Target: MDLRVAVYVRKMVLRLGVEALLSAVPFVEGTHDCESWNRVEELARAGDIDALIVHESDAHALDDEALELVRRKAKVLVLLEDRHALKILSSGLLVDGLLMEDELTEASLTDALRRITAGEIPMPAVLTRELIERAGAPSPWPLRHRSAQNLTPREMETLGLLAEGLGNKQIARRLQISSHGAKRIVASVLLKLGSPNRTTAVVTAVQAGLITLDREQRPSA

Starting binder: MDEKIRELIEAFLESEDEDDFNRRLDELEEKYGRSYFFQMALQGLRVAAFLPAEEAREIFEELIEYAPEKYKEGLREFLKEWEKRRAAA

Here is the predicted structure of the unmutated complex.
């Protein structure tokens, strides 16, 4: 396997570290140090890269459409700081794998690149533990349910409001519909998720990757 | 201070010339391998050695910002020593 990798890491010292590790990965055929996102898009459209390595801070500076367009052509691996692990889970960022910078080595980078090209989703154990703790689920990543794929746009909106903890009256106000209308949409969401109640529906939705639970997140002193 | 970080700092501050510096860095890379922070620091110092002082300082400040906490104080002491030697030259 000969892998062509783009690197979009704006901070110089972070990028130098990534480039040094990449130079030791035996199946990396070539690398592109991208100074701008336009360069990443150009390479992706041309079919000149198989993978993109991006730092989480640079990924968060992009709108979701920009990254998704690249993901159609290349696998996206995001480098994370440990203190931002919970933030990435709630950000809605769609990626093909995650690596923690504190545990990044030649070996772990090699393994992650091999796994994302094989269709796996590498994820640090710390994120797996946090996802399980927040969702109460054993799975490291939510599994898609067939019924969940059929939620209408209004039902998806309602699911988001349920995850915020809103009741039927509050949902009705937000959607500008009657309370009975909101109750019916909520019931449809529960049915399609196979969930007996609102709490289970929210947990199921997190497990299926339909929503991310928001929490107030403050740096610890 | 971690021994590998101390040796990197010594190579940067004490090398006689560019060839001596690069030789020391190559030896350290062979000795300590390719962990992310070690490579970040090693490559950052390699680049900084050939930059104007203002640009080199930016690299050192980034290294301090992104270094694991256990290395930050040692790197700050390095920056102070480097500044002192520049002022004396």
């Amino acid at each position: 396997m000969d892998l062509r990798v783009a690197v979009y890491v704006r901070k110089m010292v972070l990028r130098l570290g990534v480039e040094a590790l990449l130079s030791a990965v035996p199946f990396v055929e070539g690398t592109h140090d991208c100074e701008s996102w336009n360069r990443v898009e150009e390479l992706a459209r041309a079919g000149d890269i198989d993978a993109l390595i991006v730092h989480e801070s640079d990924a968060h500076a992009l709108d979701d459409e920009a990254l998704e367009l690249v993901r159609r052509k290349a696998k996206v691996l995001v480098l994370l700081e440990d203190r931002h692990a919970l933030k990435i889970l709630s950000s809605g960022l769609l990626v093909d794998g995650l690596l923690m910078e504190d545990e990044l080595t030649e070996a772990s980078l090699t393994d992650a690149l091999r796994r994302i090209t094989a269709g796996e989703i590498p994820m640090p154990a710390v994120l797996t533990r946090e996802l399980i703790e927040r969702a109460g689920a054993p799975s490291p990543w939510p599994l898609r349910h067939r019924s969940a794929q059929n939620l209408t746009p209004r039902e998806m909106e309602t699911l988001g409001l349920l995850a915020e903890g809103l009741g039927n009256k509050q949902i009705a106000r937000r959607l500008q519909i009657s309370s009975h209308g909101a109750k019916r949409i909520v019931a449809s969401v529960l049915l399609k998720l196979g969930s007996p109640n609102r709490t289970t529906a929210v947990v199921t939705a997190v497990q299926a990757g339909l929503i991310t639970l928001d929490r107030e997140q403050r740096p610890s002193a | 201070m971690d021994e590998k970080i101390r040796e990197l700092i010594e190579a940067f501050l004490e090398s006689e010339d560019e060839d001596d510096f690069n030789r020391r860095l190559d030896e350290l890379e062979e000795k300590y391998g390719r962990s992310y922070f070690f490579q970040m620091a090693l490559q950052g110092l390699r680049v900084a050695a050939f930059l104007p002082a203002e640009e080199a300082r930016e690299i050192f400040e980034e290294l301090i910002e992104y270094a694991p906490e256990k290395y930050k104080e040692g790197l700050r002491e390095f920056l102070k020593e480097w500044e002192k030697r520049r002022a004396a030259a």

The target is a helix-turn-helix transcriptional regulator from Actinomycetes, and the sequence may be just one domain of it. The binder is an 89-residue miniprotein. Every structure and binding outcome here is a prediction, with no experimental measurement behind it.

The site is a largely nonpolar stretch of the target, mostly helical, running from K11 to A24, together with a neighbouring segment from E101 to E106. In the starting design, the binder's R34 reaches from a loop to A20, S23, A24 and E106. From the binder's third helix, Y36 lies among L14, G17, V18, L21, E101 and L104, while Q39, M40, Q43 and V47 line up along the target's V13, L14, L16 and A20. The fourth helix brings I59, E62, L63 and Y66 against the target's K11 to L14. Replacements are always in the binder, and each variant is built on the running best, which at first is the starting design.

Scoring of L63→N against the target places its predicted binding far below the running best. L63, in the fourth helix, rests against the target's V13, and with asparagine there the complex has no reliable pose. Asparagine is shorter and polar, so it probably leaves the valine poorly covered while putting an amide where it has little to hydrogen-bond to. L63 stays.

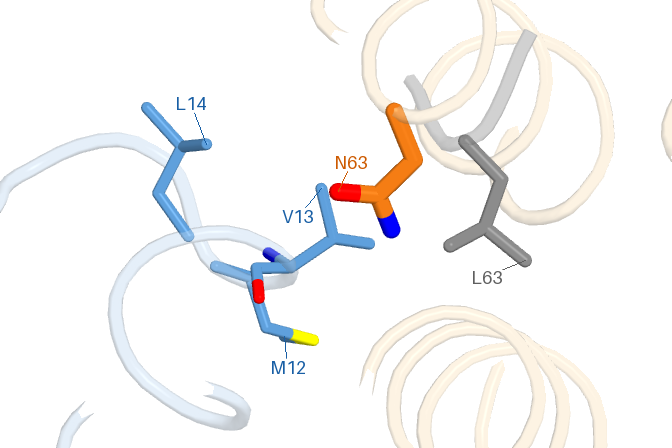
L63→N overlaid on the earlier design's pose near the target's M12, V13 and L14, with the old side chain gray, the new one orange and target residues blue. The close-ups each come from a single predicted structure, whose polar contacts are dashed; the text follows the consensus of the predictions, so the two can differ.

For the I59→M + E62→W variant, we'd expect binding to be much weaker than the running best's. In the same helix, I59 touches the target's M12, and E62 both lies against V13 and hydrogen-bonds to its backbone. The variant cannot be placed on the target with confidence. A bulky tryptophan could disturb that hydrogen bond, and methionine could fit M12 differently, but this pair alone can't apportion the loss. Neither is kept.

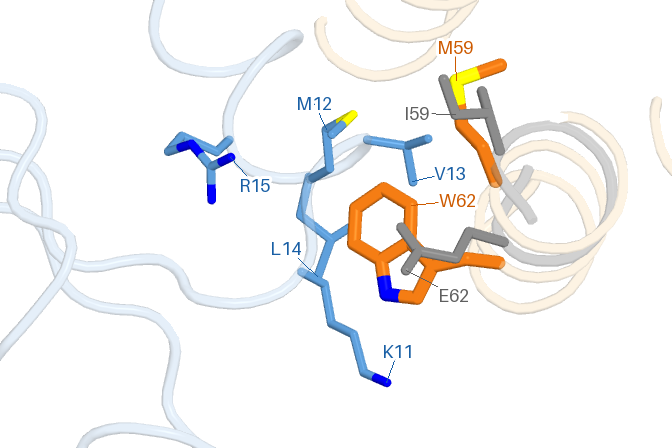
I59→M + E62→W overlaid on the earlier design's pose, beside target residues K11 to R15.

Our model suggests that Q39→M enhances recognition of the target. Q39, in the third helix, touches the target's A20, whereas methionine covers both A20 and L21. Exchanging an amide for a flexible, nonpolar chain of similar length plausibly suits these aliphatic neighbours. The surroundings shift too: the binder's R34 gains a salt bridge to E106 and leaves A24, and its Q43 comes away from L16. M39 goes into the running best.

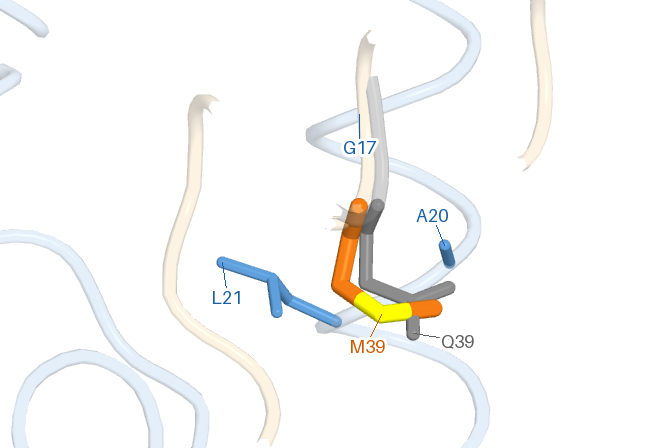
Q39→M with the target's G17, A20 and L21.

The Y66→P variant shows much poorer predicted binding. Y66 lies against the target's K11 and L14, and without it no dependable pose emerges. Proline removes the large side chain, and because it has no backbone NH it also tends to disrupt a helix, here the one carrying I59, E62 and L63. Either effect could contribute, and the replacement is dropped.

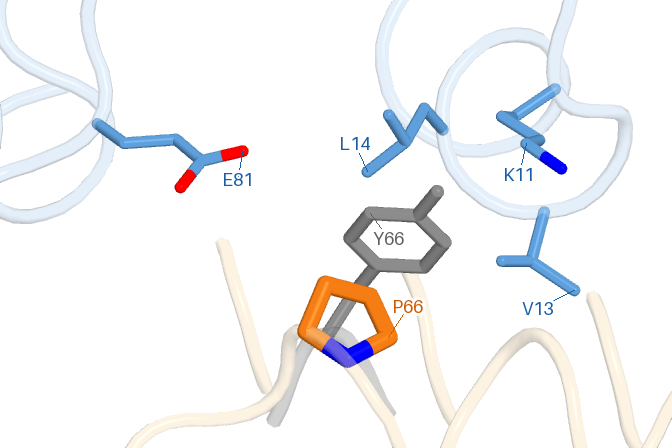
Y66→P overlaid on the earlier design's pose, with the target's K11, V13, L14 and E81.

The short version for R34→N + I59→R: likely much worse binding. R34 hydrogen-bonds to the backbone of the target's A20 and pairs with E106, while I59 sits on M12; the variant's position on the target is uncertain. Asparagine lacks arginine's reach and charge, and arginine at 59 brings a charge to a nonpolar contact. Both are plausible liabilities, and both are discarded.

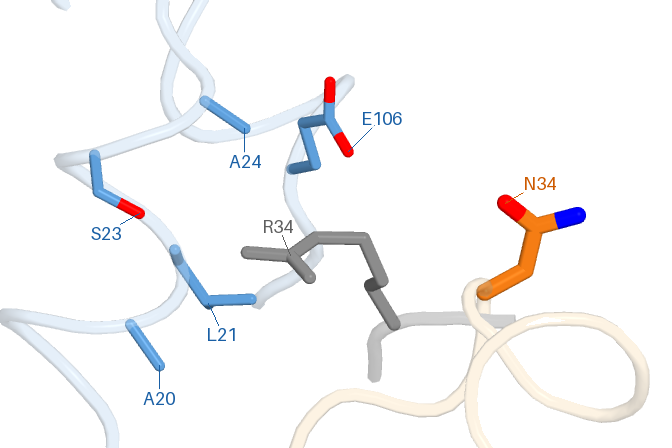
R34→N, from the R34→N + I59→R variant, overlaid on the earlier design's pose with the target's A20, L21, S23, A24 and E106.

Scoring of M40→F puts it far below the running best in predicted binding. M40 extends from the third helix onto the target's V13 and L14, and phenylalanine gives no trustworthy arrangement of the complex. Both side chains are hydrophobic, so I'd suspect shape: a rigid ring may not fit where a slender chain can bend. M40 remains.

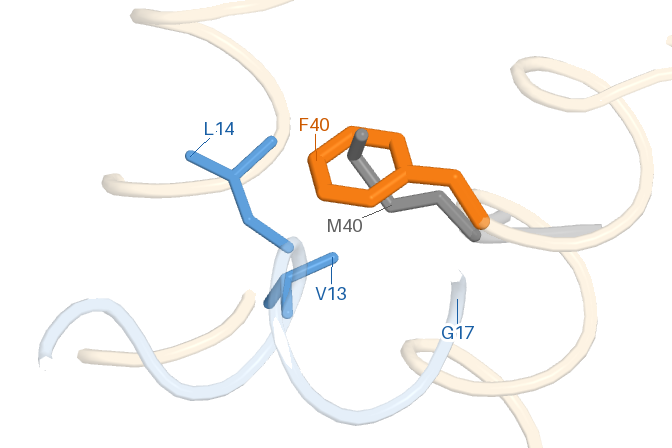
M40→F with the target's V13, L14 and G17.

With Q43→Y, we'd expect weaker binding than the running best's. Q43, one turn further along the third helix, touches the target's A20, and tyrosine reaches L16 as well. Meanwhile the binder's M39 loses its contact with L21. The ring may be gaining its extra surface at the expense of a neighbour's fit, a reminder to look beyond the replaced residue. Glutamine is retained.

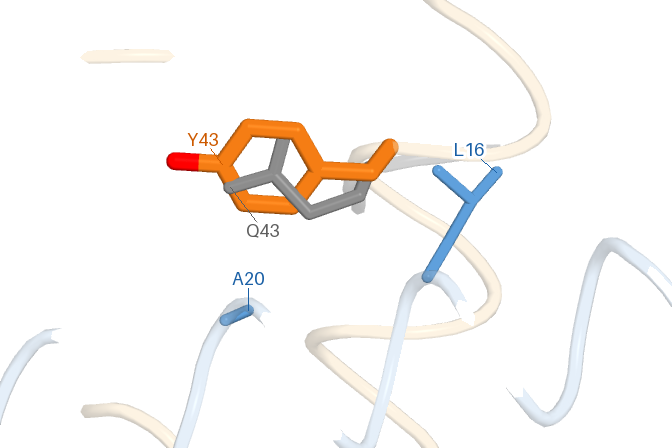
Q43→Y with the target's L16 and A20.

The model suggests that Y36→F improves recognition of the target. Phenylalanine keeps tyrosine's contacts with the target's L14, G17, V18, L21, E101 and L104, along with the main-chain hydrogen bond to L104. What goes is the hydroxyl and its hydrogen bond to the backbone of L14. My reading is that in this mostly hydrophobic pocket the bond doesn't repay the cost of taking a hydroxyl out of water and making room for it. F36 is carried forward alongside M39.

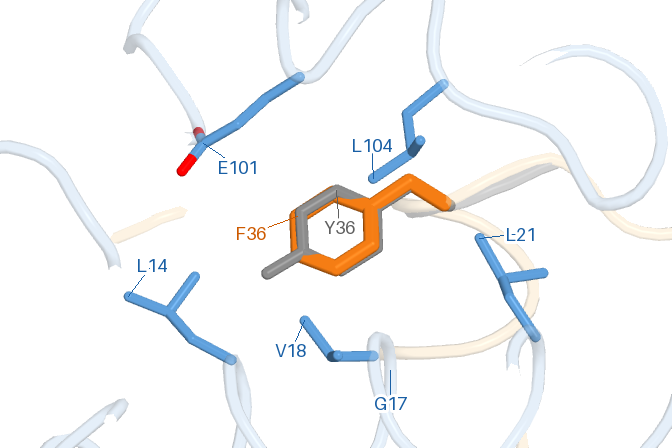
Y36→F among the target's L14, G17, V18, L21, E101 and L104.

The R34→K variant shows better predicted binding. In the running best, R34 hydrogen-bonds to the backbone of the target's A20 and engages E106 through packing, a salt bridge and a main-chain hydrogen bond. Lysine gives up the A20 bond and the salt bridge, keeps the other E106 contacts and adds packing against A24. Nearby, the binder's F36 now reaches L79, and its F37 settles against E101 and D102. The slimmer side chain may let the start of the third helix seat more closely, which could outweigh the lost polar interactions. K34 joins the running best.

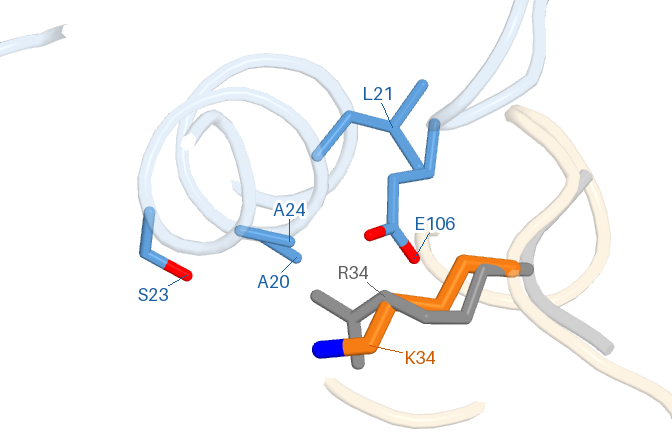
R34→K with the target's A20, L21, S23, A24 and E106.

In short, M39→L + I59→F likely binds much worse. M39 spans the target's A20 and L21, I59 meets M12, and with both replaced the binder finds no convincing pose. Leucine is shorter and more branched than methionine, and phenylalanine is bulkier than isoleucine, so either could spoil the fit despite staying nonpolar. The pair is set aside.

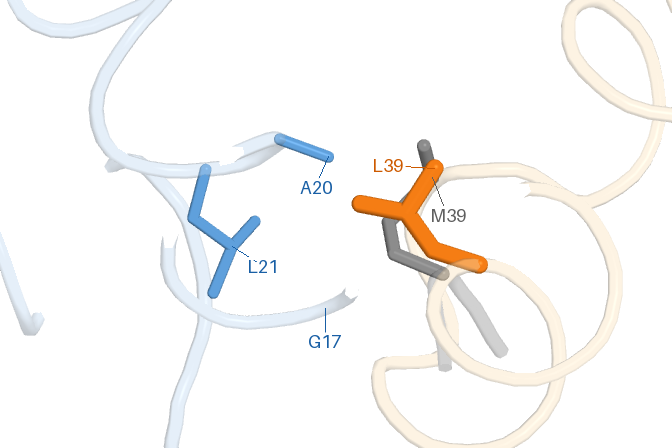
M39→L, from the M39→L + I59→F variant, with the target's G17, A20 and L21.

Scoring of I59→L places its predicted binding far below the running best. Leucine still touches the target's M12, as isoleucine does, and the binder's E62 even gains a contact with K11 and a hydrogen bond to the M12 backbone. However, the binder's F37 leaves E101 and D102, and its Q43 loses a contact with L16. Moving the side-chain branch by one carbon may alter how the helices sit on the target, though these contacts don't fully explain so large a drop. I59 stays.

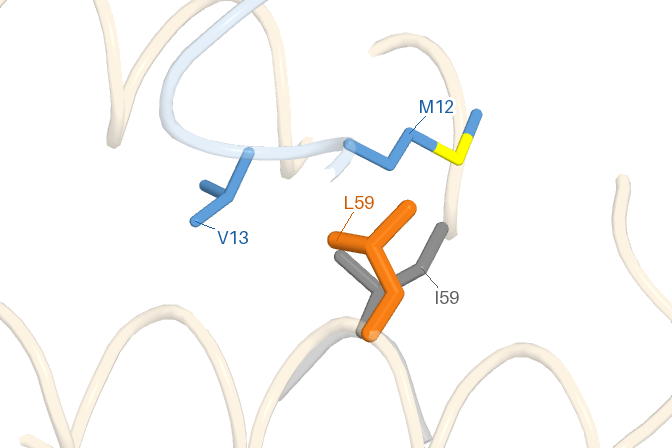
I59→L with the target's M12 and V13.

For S35→G + I59→F, we'd expect far weaker binding than the running best's. S35, in the loop before the third helix, only grazes the target's L21, L104 and T105, while I59 lies on M12. No reliable pose results. Glycine could loosen the loop, but F59 has now appeared in two variants with large predicted losses, which casts suspicion on it without isolating it. Neither replacement is adopted.

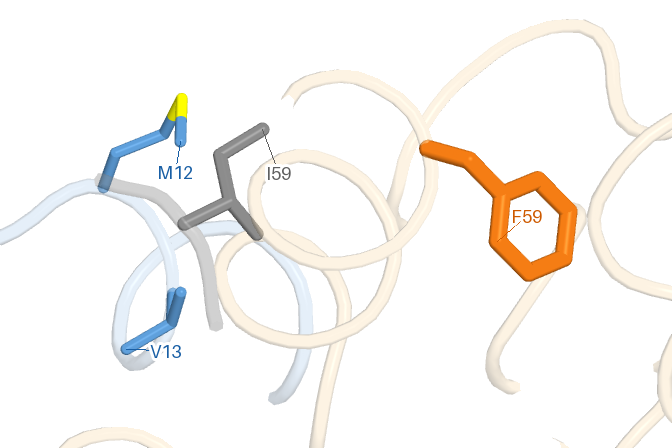
I59→F, from the S35→G + I59→F variant, overlaid on the earlier design's pose with the target's M12 and V13.

Our model suggests that I59→M, this time alone, greatly hinders recognition of the target. Methionine preserves the contact with the target's M12, but the binder's F36 loses L79 and its F37 again leaves E101 and D102. As with leucine, the local contact survives while distant ones go. That points to isoleucine's compact, β-branched shape helping to set the geometry of the wider interface. It also means M59 could have been enough to account for the earlier result with W62. Isoleucine is kept.

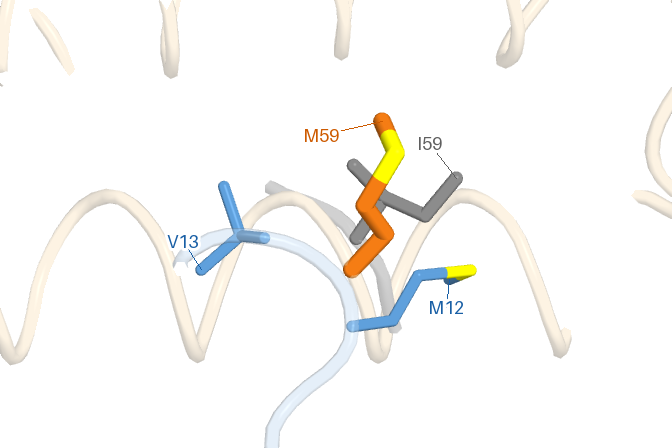
I59→M with the target's M12 and V13.

The F37→P variant shows essentially unchanged predicted binding. F37 lies against the target's E101 and D102, and proline retains only D102. The binder's K34 stops packing against E106, while its E62 picks up K11 and a hydrogen bond to the M12 backbone. Proline is probably tolerated because this is the first turn of the helix, where a backbone NH is less needed. The ring's contacts seem dispensable, so their loss is unlikely to be the whole story at position 59. With no clear gain, F37 stays.

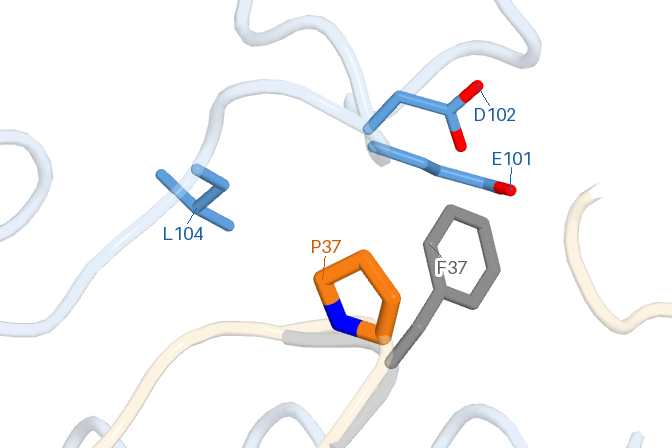
F37→P with the target's E101, D102 and L104.

The short version for M40→L: likely far worse binding. Methionine's contact with the target's V13 and L14 gives way to a complex with no well-defined pose. Since both a ring and a branched aliphatic chain fare badly, the position seems to need methionine's narrow, flexible reach. The running best is unchanged.

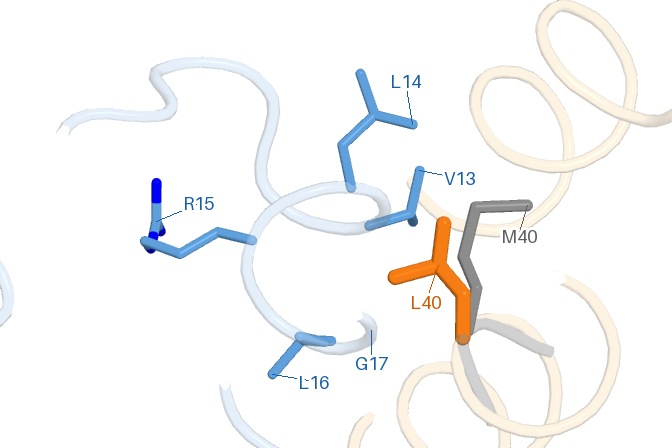
M40→L overlaid on the earlier design's pose, beside target residues V13 to G17.

Scoring of L51→G + Y66→E places its predicted binding above the running best. Position 51 is in a loop and makes no lasting target contact as either residue. At 66, glutamate keeps the contacts tyrosine has in the running best, with the target's K11, V13 and L14, and adds a salt bridge to K11, although it also comes close to the like-charged E81. The binder's E65 forms a salt bridge to K11 too, and its E62 gains a hydrogen bond to the M12 backbone. Charge pairing around K11 is an attractive explanation, but neither replacement is tried alone, and glycine could act through the loop's conformation. Both are carried forward.

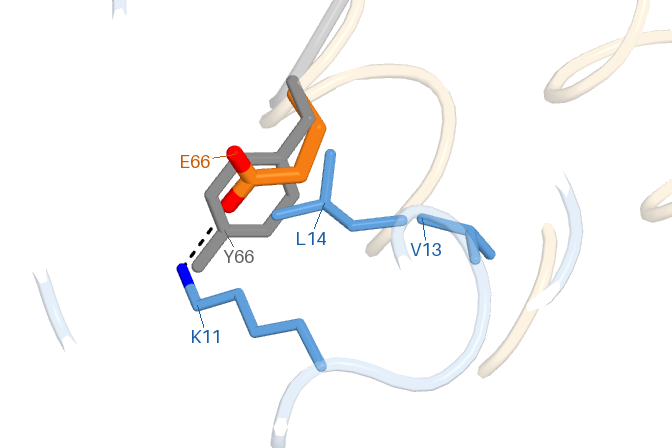
Y66→E, from the L51→G + Y66→E variant, with the target's K11, V13 and L14.

For V47→P, we'd expect much weaker binding than the running best's. V47 only brushes the target's L16, yet the proline variant has no confident placement on the target. So light a contact hardly explains the loss. More likely, proline this far along the third helix distorts it, unlike proline in its first turn. V47 is retained.

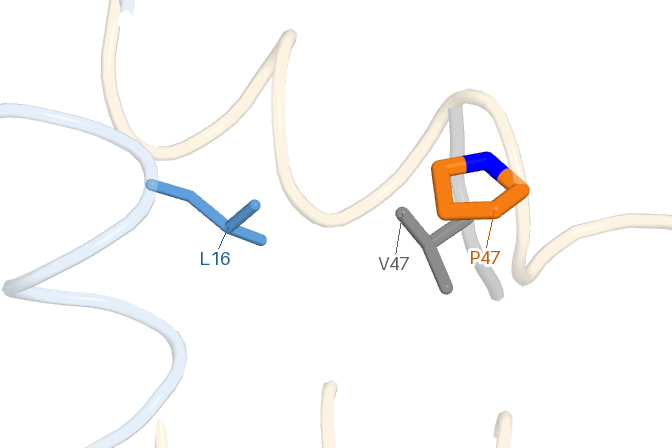
V47→P overlaid on the earlier design's pose, with the target's L16.

The best design overall carries R34→K + Y36→F + Q39→M + L51→G + Y66→E. It is predicted to bind far better than the starting design, and its interface is modelled with confidence.

Final binder: MDEKIRELIEAFLESEDEDDFNRRLDELEEKYGKSFFFMMALQGLRVAAFGPAEEAREIFEELIEEAPEKYKEGLREFLKEWEKRRAAA

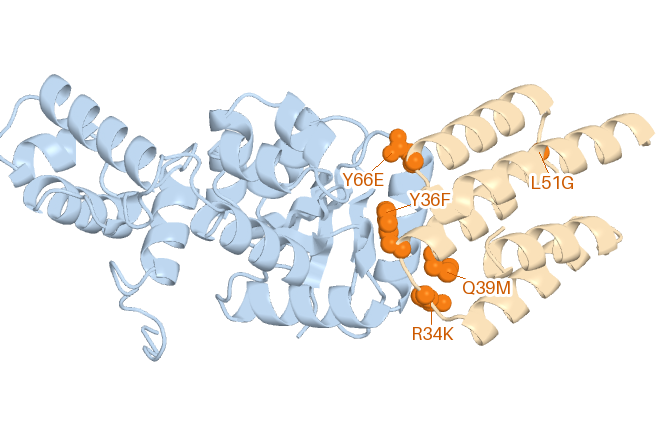
The whole final complex, with the target pale blue, the binder pale orange and the side chains that differ from the start as orange spheres.

For this target, the predictions favor a closely fitted nonpolar core in the binder. That means phenylalanine at 36 in the pocket formed by the target's L14, G17, V18, L21, L79 and L104, methionine at 39 over A20 and L21, and methionine at 40 on V13 and L14. From the fourth helix, they favor isoleucine at 59 against M12 and leucine at 63 against V13. At the edges, they prefer lysine to arginine at 34, beside A24 and E106. The best design also has E62 bonded to the backbone of M12 and V13, and E65 and E66 paired with K11, though the benefit of E66 is not separated from that of G51.

The predictions argue against asparagine at 63, tyrosine at 43, and proline at 47 or 66, although position 37 tolerates it. They also warn against treating hydrophobic residues as interchangeable: at 40 and 59, even conservative replacements bring large predicted losses.